The starting design is a 91-residue minibinder that lies against TsaE, a tRNA threonylcarbamoyladenosine biosynthesis protein from Cellvibrionales, with one strand and one helix.

Target sequence: MIIFGNLVGRILLDCRPEKAKKATLLFFEGDLGVGKTTICKGILNSSGYDGIVKSPTYNLVETYELASSRYHHFDFYRLGSPEELDYIGIRDYFQSGDICLVEWPDRGKGFLPAPDLCLKISAKRNGRELNIESKTQLGELCLNHLSIAKENQLGL

Starting binder: MAKRIIIELHPYLKGFKDVKRRVYYEAEEDKDGSEYVVSFRVIGKDGKLYVFIKIRFENGAAESLEEAKEIAVEIVEEILEELEKEEEEEQ

In silico complex, binder last:
Amino acid sequence: MIIFGNLVGRILLDCRPEKAKKATLLFFEGDLGVGKTTICKGILNSSGYDGIVKSPTYNLVETYELASSRYHHFDFYRLGSPEELDYIGIRDYFQSGDICLVEWPDRGKGFLPAPDLCLKISAKRNGRELNIESKTQLGELCLNHLSIAKENQLGL
Amino acid sequence: MAKRIIIELHPYLKGFKDVKRRVYYEAEEDKDGSEYVVSFRVIGKDGKLYVFIKIRFENGAAESLEEAKEIAVEIVEEILEELEKEEEEEQ
């Protein structure tokens, strides 16, 4: 699971505009315990974060201030109602140039914009499957930049 | 139509970093030319299957079979590099 996170994190760093006015928004879907938080950890690892990553079930959001980007990790598993998102000022997060990683986005239905990428993680008999779907023009750009990820490997 | 990439990863055996290996791949196109599938098998010199990776490109995520193969090779190289790193860190 961390491997998928590292892959996605490198793609995000390559395809984001330098002065984004809107957040880059990723939704994470899948059953409890399938590895959503581990993928989020892998993404943060790609930006140089080596610390503990736990899903922010009590505070709804955890912010990571990294050298290249600011990340906001959301977990809506315990969200009582979507209206609670207005009280935490969710719209300000989406108007930032930051990266938003959202676990359990269905719990916030009606108060969330379309994601740039939707990641669905599922178990397979002898492995895992990652389904990456673009929902916006930025999301499509990120998928098209998978070939550019090879340039980040030239450090050998 | 939403572009989609689906990656299946099956790490059957560990230790492939310590065994000389060959990567075999197959690529195929749907009859209507709208979808591509590229499959990779990492086989050690011991004849064992270490890793199977399958990548499906849907709804124009790749524009041709050649592009699908190029993208898939880049994804697989990164996956295999990360698998090697994980095995080293577990040592």
């Amino acid at each position: 699971m961390i491997i998928f996170g590292n892959l996605v994190g490198r793609i995000l760093l390559d395809c984001r505009p330098e002065k984004a006015k809107k957040a880059t928004l990723l939704f994470f879907e899948g059953d409890l315990g399938v590895g959503k938080t581990t993928i989020c950890k892998g993404i943060l690892n790609s930006s140089g974060y080596d610390g503990i990553v736990k899903s922010p079930t009590y505070n709804l959001v955890e912010t990571y201030e990294l050298a290249s980007s600011r990340y906001h990790h959301f977990d809506f598993y315990r969200l009582g109602s979507p209206e609670e998102l207005d009280y935490i000022g969710i719209r300000d997060y989406f108007q930032s140039g930051d990266i938003c990683l959202v676990e359990w986005p269905d719990r916030g239905k009606g108060f969330l914009p379309a994601p740039d990428l939707c990641l669905k993680i599922s178990a397979k008999r002898n492995g895992r499957e990652l389904n990456i779907e673009s929902k916006t023009q930025l999301g499509e750009l990120c998928l098209n930049h998978l070939s550019i990820a090879k340039e980040n490997q030239l450090g050998l | 139509m939403a572009k989609r990439i689906i990656i299946e990863l099956h790490p059957y055996l560990k230790g492939f970093k310590d065994v000389k290996r060959r990567v075999y791949y197959e690529a195929e196109e749907d009859k209507d030319g709208s979808e591509y599938v590229v499959s990779f098998r990492v086989i050690g010199k011991d004849g064992k299957l270490y890793v199977f990776i399958k990548i499906r490109f849907e709804n124009g995520a790749a524009e041709s079979l050649e592009e699908a193969k190029e993208i898939a090779v880049e994804i697989v190289e990164e996956i295999l590099e990360e698998l090697e790193k994980e095995e080293e860190e577990e040592q």

The binder's first strand pairs with a target strand, making backbone hydrogen bonds from Lys3, Ile5, Ile7 and Leu9 to the target's Ser134, Ile132, Leu130 and Arg128. The binder's helix rests on the target's Ile3 and Arg10 and on the loop around Leu146.

Every structure and outcome here is computed, with nothing measured in the lab. Each variant is built from and compared with the best design so far, called the reference.

## Variant 1: R4K/E86K

For the R4K/E86K variant, the predicted affinity declines. The binder's Arg4 lies across the target's Asn131 and Glu133, whereas lysine keeps the charge but reaches only Glu133. On the binder helix, Lys86 retains the contact with the target's Ile3 and adds Ile2. Losing arginine's broad, flat tip may be the cost, though the charge reversal at 86 could also matter.

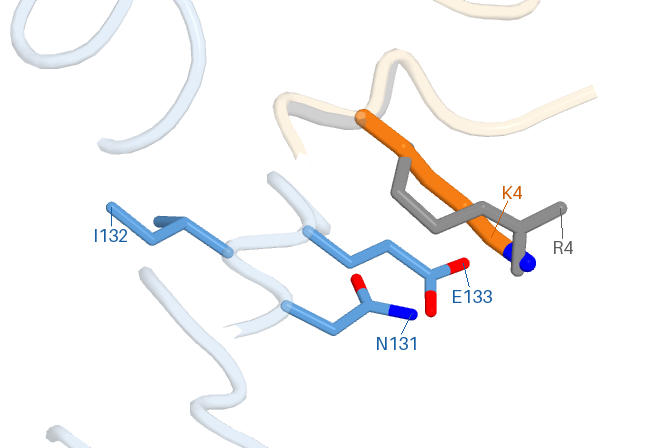
R4K beside Asn131, Ile132 and Glu133, with the old side chain gray, the new one orange and the target's residues blue. The close-ups each come from a single predicted structure, whose polar contacts are dashed; the description keeps to bonds found in a majority of the models.

## Variant 2: I7K/H10E

The I7K/H10E variant is predicted to bind far less strongly. The model cannot place it reliably, so only the old contacts can guide us. The binder's Ile7 sits against the target's Phe4 within the paired strand, and His10 meets the target's Lys124 and Gly127. A charged lysine is plausibly a poor partner for the phenylalanine ring, but Glu10 may share the blame.

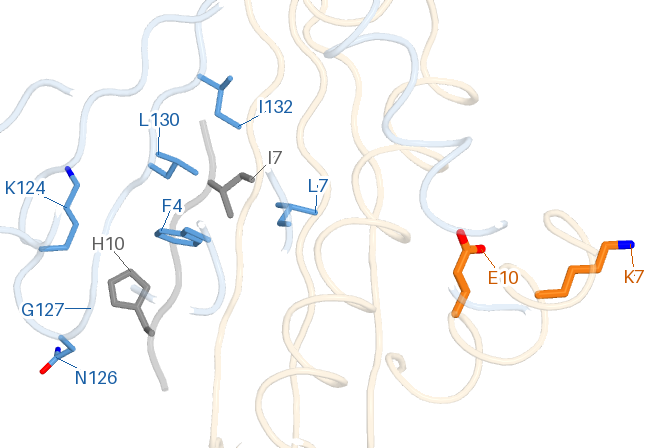
I7K/H10E laid onto the earlier design's pose, near the target's Phe4, Leu7, Lys124 and Leu130.

## Variant 3: R4E/I6S/I7V/I79F

Against the target, the R4E/I6S/I7V/I79F form is predicted to perform far worse than the reference. Again no trustworthy complex emerges. Glu4 would bring a negative charge to the target's Glu133, Ser6 offers less surface to Glu129 and Asn131, and Val7 shortens the reach toward Phe4. Phe79 adds bulk beside the target's Ile3. Any of these could contribute.

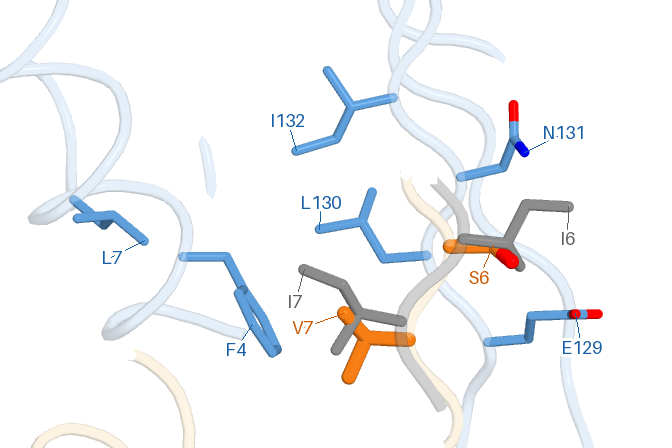
I7V and I6S near the target's Phe4, Glu129, Leu130 and Asn131.

## Variant 4: E8N/I79L

The computed affinity of the E8N/I79L variant, set against the reference, comes out behind. The binder's Glu8 sits close to the target's like-charged Glu129, and Asn8 replaces that pairing with a hydrogen bond. Leu79 keeps the target's Ile3 and also reaches Phe4. Both changes look favorable, so the contacts do not explain the loss.

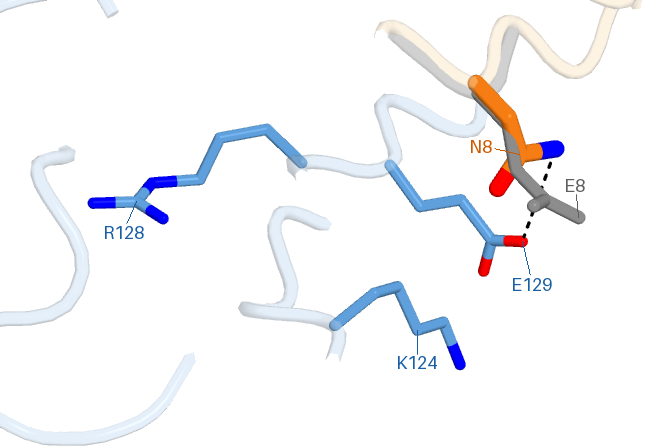
E8N with the target's Lys124, Arg128 and Glu129.

## Variant 5: I6H/E78N/E81P/E86V

With I6H/E78N/E81P/E86V in place, the target is predicted to be engaged far worse than by the reference. The placement is too uncertain to read. Asn78 cannot keep the salt bridge from Glu78 to the target's Arg10, while His6 and Val86 alter side chains that touch the target's strand and Ile3, respectively. The binder's Glu81 only grazes the target's Gln153, but proline lacks the backbone NH a helix needs and may distort this one.

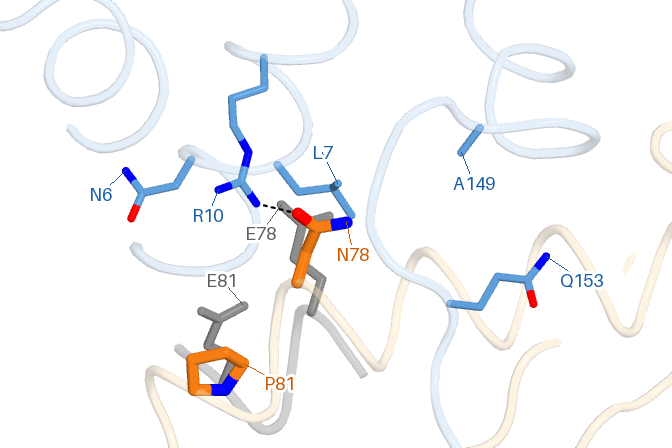
E78N and E81P near the target's Asn6, Leu7, Arg10 and Gln153.

## Variant 6: I71K/E77T

For the I71K/E77T variant, the predicted affinity improves. On the binder helix, Ile71 touches the target's Leu146 and Ser147, while Lys71 keeps only Ser147. Glu77 brushes the target's Gln153, and Thr77 lies lightly along Glu151 through Leu154. Elsewhere, the binder's Arg4 gains a salt bridge to Glu133 and its Glu74 meets Ser147 and Ile148, although Ile79 leaves the target's Ile3.

A smaller, neutral residue at 77 may let the target's tail settle closer, but the two changes cannot be separated. Both are carried forward in the new reference.

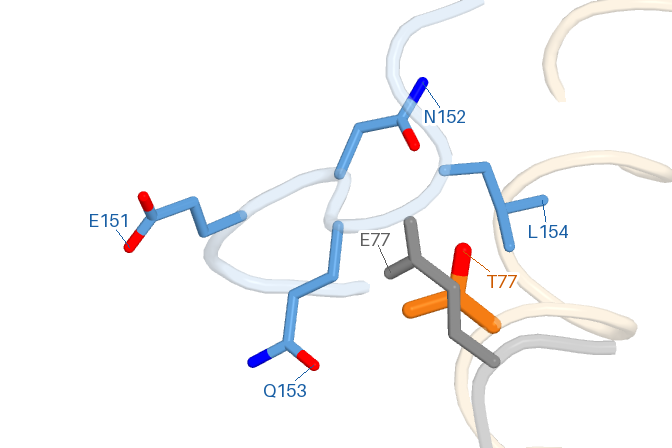
E77T beside the target's Glu151, Asn152, Gln153 and Leu154.

## Variant 7: I75Q/E82Q

The I75Q/E82Q variant probably binds less strongly, going by the prediction. The binder's Gln75 stays against the target's Leu146 and hydrogen-bonds to Ser147, but it puts a polar amide where isoleucine offered a nonpolar surface. Gln82 keeps the target's Ile3 and loses Asn6. The Arg4 salt bridge also disappears, and these losses may outweigh the contacts gained by the binder's Glu74 and Ile79.

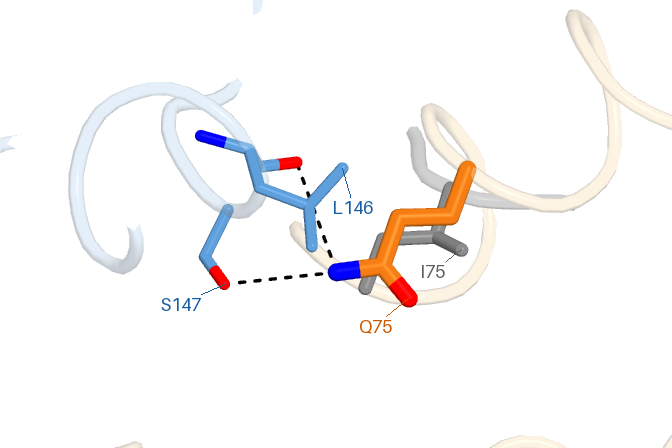
I75Q against the target's Leu146 and Ser147.

## Variant 8: A2D/H10Y

Against the target, the A2D/H10Y form is expected to perform better than the reference. The binder's Asp2 stays beside the target's Glu133, now as a like charge, and adds a salt bridge to Lys135. At the other end of the strand, Tyr10 covers the same target residues as His10: Lys124, Asn126 and Gly127. The salt bridge is the clearest gain, though the larger ring may help too. This variant becomes the reference.

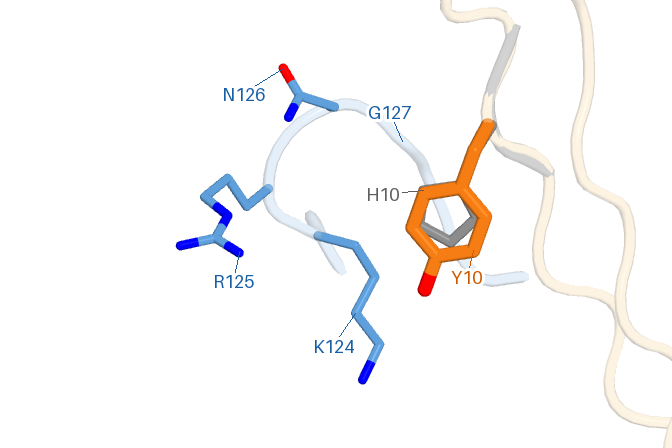
H10Y beside the target's Lys124, Arg125, Asn126 and Gly127.

## Variant 9: I7V/Y10T/E78L/E82D

The modelled affinity of the I7V/Y10T/E78L/E82D variant, set against the reference, comes out far behind. The binder's Val7 keeps its backbone bond to the target's Leu130 but loses Phe4, as does the unchanged Leu9. Thr10 scarcely reaches the target, and Leu78 retains Leu7 while giving up Arg10. Asp82 hydrogen-bonds to the target's backbone from Met1 to Phe4. These and other new polar contacts apparently cannot make up for the looser fit along the strand.

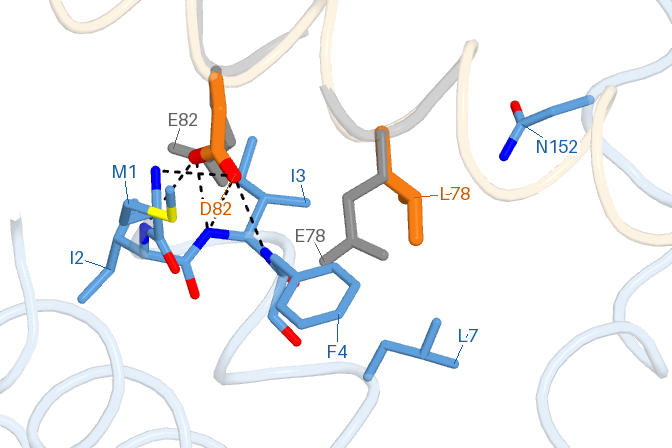
E82D and E78L near the target's Met1, Ile3, Phe4 and Leu7, with the old binder laid onto the new pose.

## Variant 10: Y24E/E70K/E78F/E82Q

With Y24E/E70K/E78F/E82Q in place, the target is predicted to be engaged better than by the reference. Binder positions 24 and 70 make no lasting target contact before or after. Phe78 gives up the salt bridge to the target's Arg10 but spreads across Asn6, Leu7, Arg10 and Ile148. Gln82 keeps Ile3 and drops Asn6. The binder's Glu74 also gains a hydrogen bond to the Ile148 backbone, and Ile79 returns to Ile3.

The ring at 78 is the likeliest contributor, since it can cover nonpolar surface on both the target's helix and its loop, but it is not tested alone. All four changes join the reference.

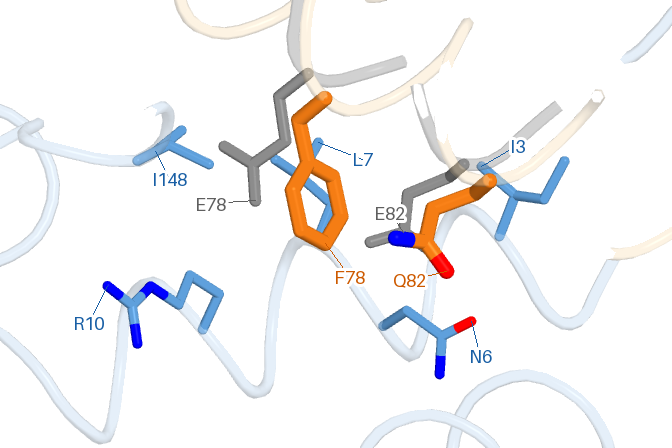
E78F and E82Q with the target's Ile3, Asn6, Leu7, Arg10 and Ile148.

## Variant 11: Y10D/F78N

For the Y10D/F78N variant, the computed affinity declines. The binder's Asp10 trades tyrosine's contacts with the target's Lys124 and Gly127 for a salt bridge to Arg125. Asn78 touches only Leu7 of the patch that phenylalanine covers. The two rings seem to be worth more together than the new charge pair.

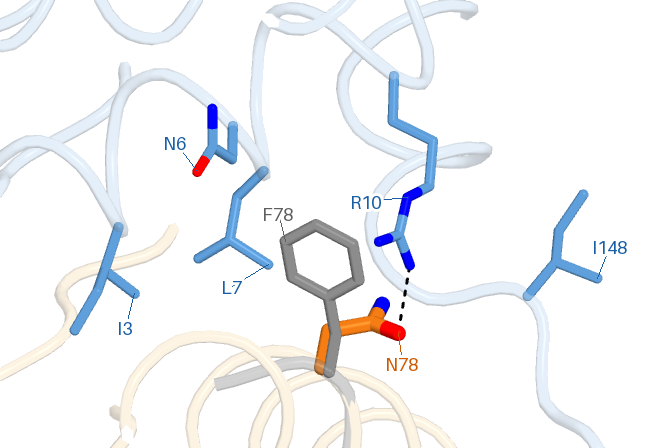
F78N facing the target's Ile3, Asn6, Leu7, Arg10 and Ile148.

## Variant 12: I7T/Y10F

The I7T/Y10F variant is expected to bind much less strongly. No dependable binding arrangement is found. Phe10 removes only a hydroxyl from the ring beside the target's Lys124, whereas Thr7 puts a shorter, polar side chain where Ile7 meets the target's Phe4. Position 7 is the stronger suspect, because lysine and valine there also accompany large predicted losses.

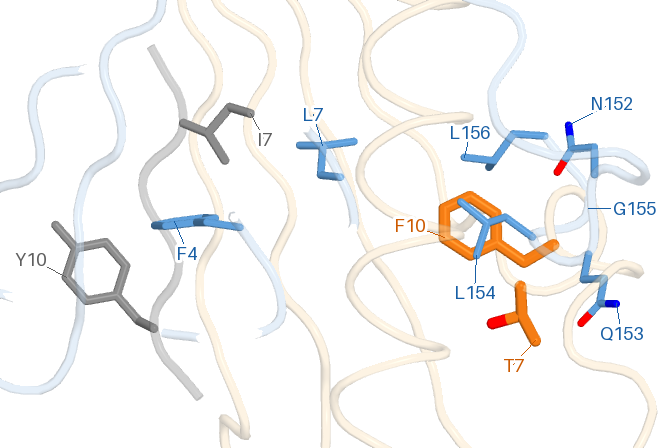
I7T/Y10F laid onto the earlier design's pose, with the target's Phe4, Leu7 and Asn152 through Leu156.

## Variant 13: K3N/Y10W

Against the target, the K3N/Y10W form is predicted to perform worse than the reference. The binder's Asn3 keeps the contacts with the target's Ser134 and Glu140 and adds a hydrogen bond to Asn144. Trp10 adds Asn126 and a bond to the Arg125 backbone. However, the binder's Tyr12 loses Asn126, and Glu74 loses its bond to Ile148. Those losses, or removing a positive charge near Glu140, may matter, but the contacts give no clear answer.

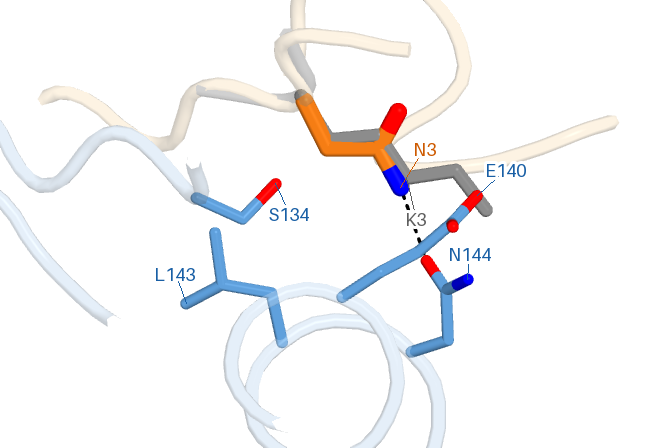
K3N among the target's Ser134, Glu140, Leu143 and Asn144.

## Variant 14: Y10M/F78W

The predicted affinity of the Y10M/F78W variant, set against the reference, comes out behind. The binder's Met10 touches the same target residues as tyrosine. Trp78 keeps the target's Asn6, Leu7 and Arg10 but exchanges Ile148 for Ile3. The binder's Glu74 also lets go of Ile148, and Ile79 of Ile3. The larger ring may fit less well between helix and loop, though methionine's flexibility could be a cost too.

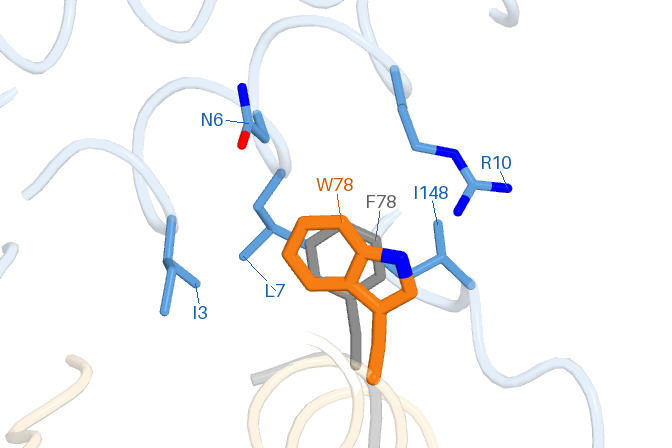
F78W beside the target's Ile3, Asn6, Leu7, Arg10 and Ile148.

## Variant 15: V73S/Q82S

With V73S/Q82S in place, the target is predicted to be engaged about as well as by the reference. The binder's Val73 rests against the target's Asn152, while Ser73 hydrogen-bonds to it and touches Leu156. Ser82 meets the target's Ile3 just as glutamine does. Both positions appear to tolerate a small polar residue, and the reference stays unchanged.

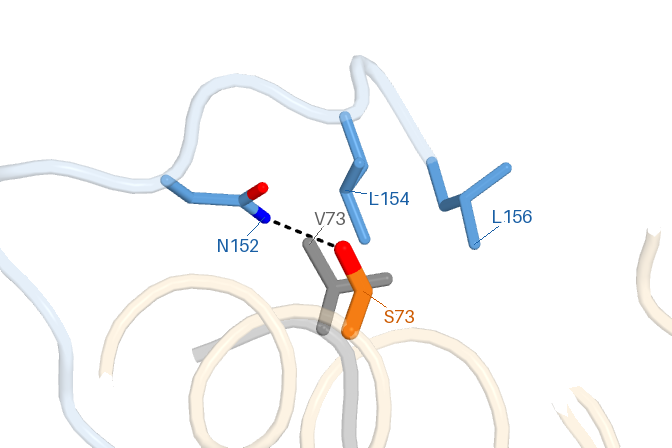
V73S near the target's Asn152, Leu154 and Leu156.

## What the target wants

The best design is variant 10, which carries A2D/H10Y/Y24E/E70K/I71K/E77T/E78F/E82Q. It is predicted to bind far better than the start, with a confidently modelled interface.

Final binder: MDKRIIIELYPYLKGFKDVKRRVEYEAEEDKDGSEYVVSFRVIGKDGKLYVFIKIRFENGAAESLEEAKKKAVEIVTFILEQLEKEEEEEQ

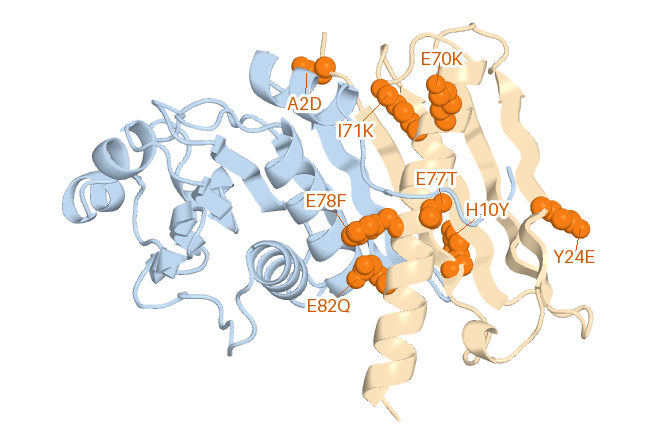
The whole final complex, with the target pale blue, the binder pale orange and the side chains that differ from the start as orange spheres.

No change is tested alone, so preferences at single positions are inferences. The predictions favor an intact strand pairing from binder residues 3 to 9, with nonpolar Ile5 against the target's Leu143, and Ile7 and Leu9 against Phe4. At one end, they favor Asp2 and Arg4, opposite the target's Lys135 and Glu133. At the other, they favor Tyr10 over the target's Lys124 and Gly127.

On the binder helix, the predictions favor phenylalanine at 78, spanning the target's Leu7, Arg10 and Ile148, and isoleucines at 75 and 79. Lys71 and Glu74 supply hydrogen bonds to the backbone of the target's Leu143 and Ile148, with a small, neutral Thr77 beside Ala149. The binder's Tyr25, Phe40 and Val76 give the tail residues Leu154 and Leu156 a nonpolar surface to rest on. Positions 73 and 82 appear more forgiving.

The predictions argue against a shorter or polar residue at 7, proline within the helix, and asparagine or tryptophan in place of Phe78. They also caution against giving up a close nonpolar fit for an extra hydrogen bond or salt bridge, since several variants gain such bonds and still fall behind.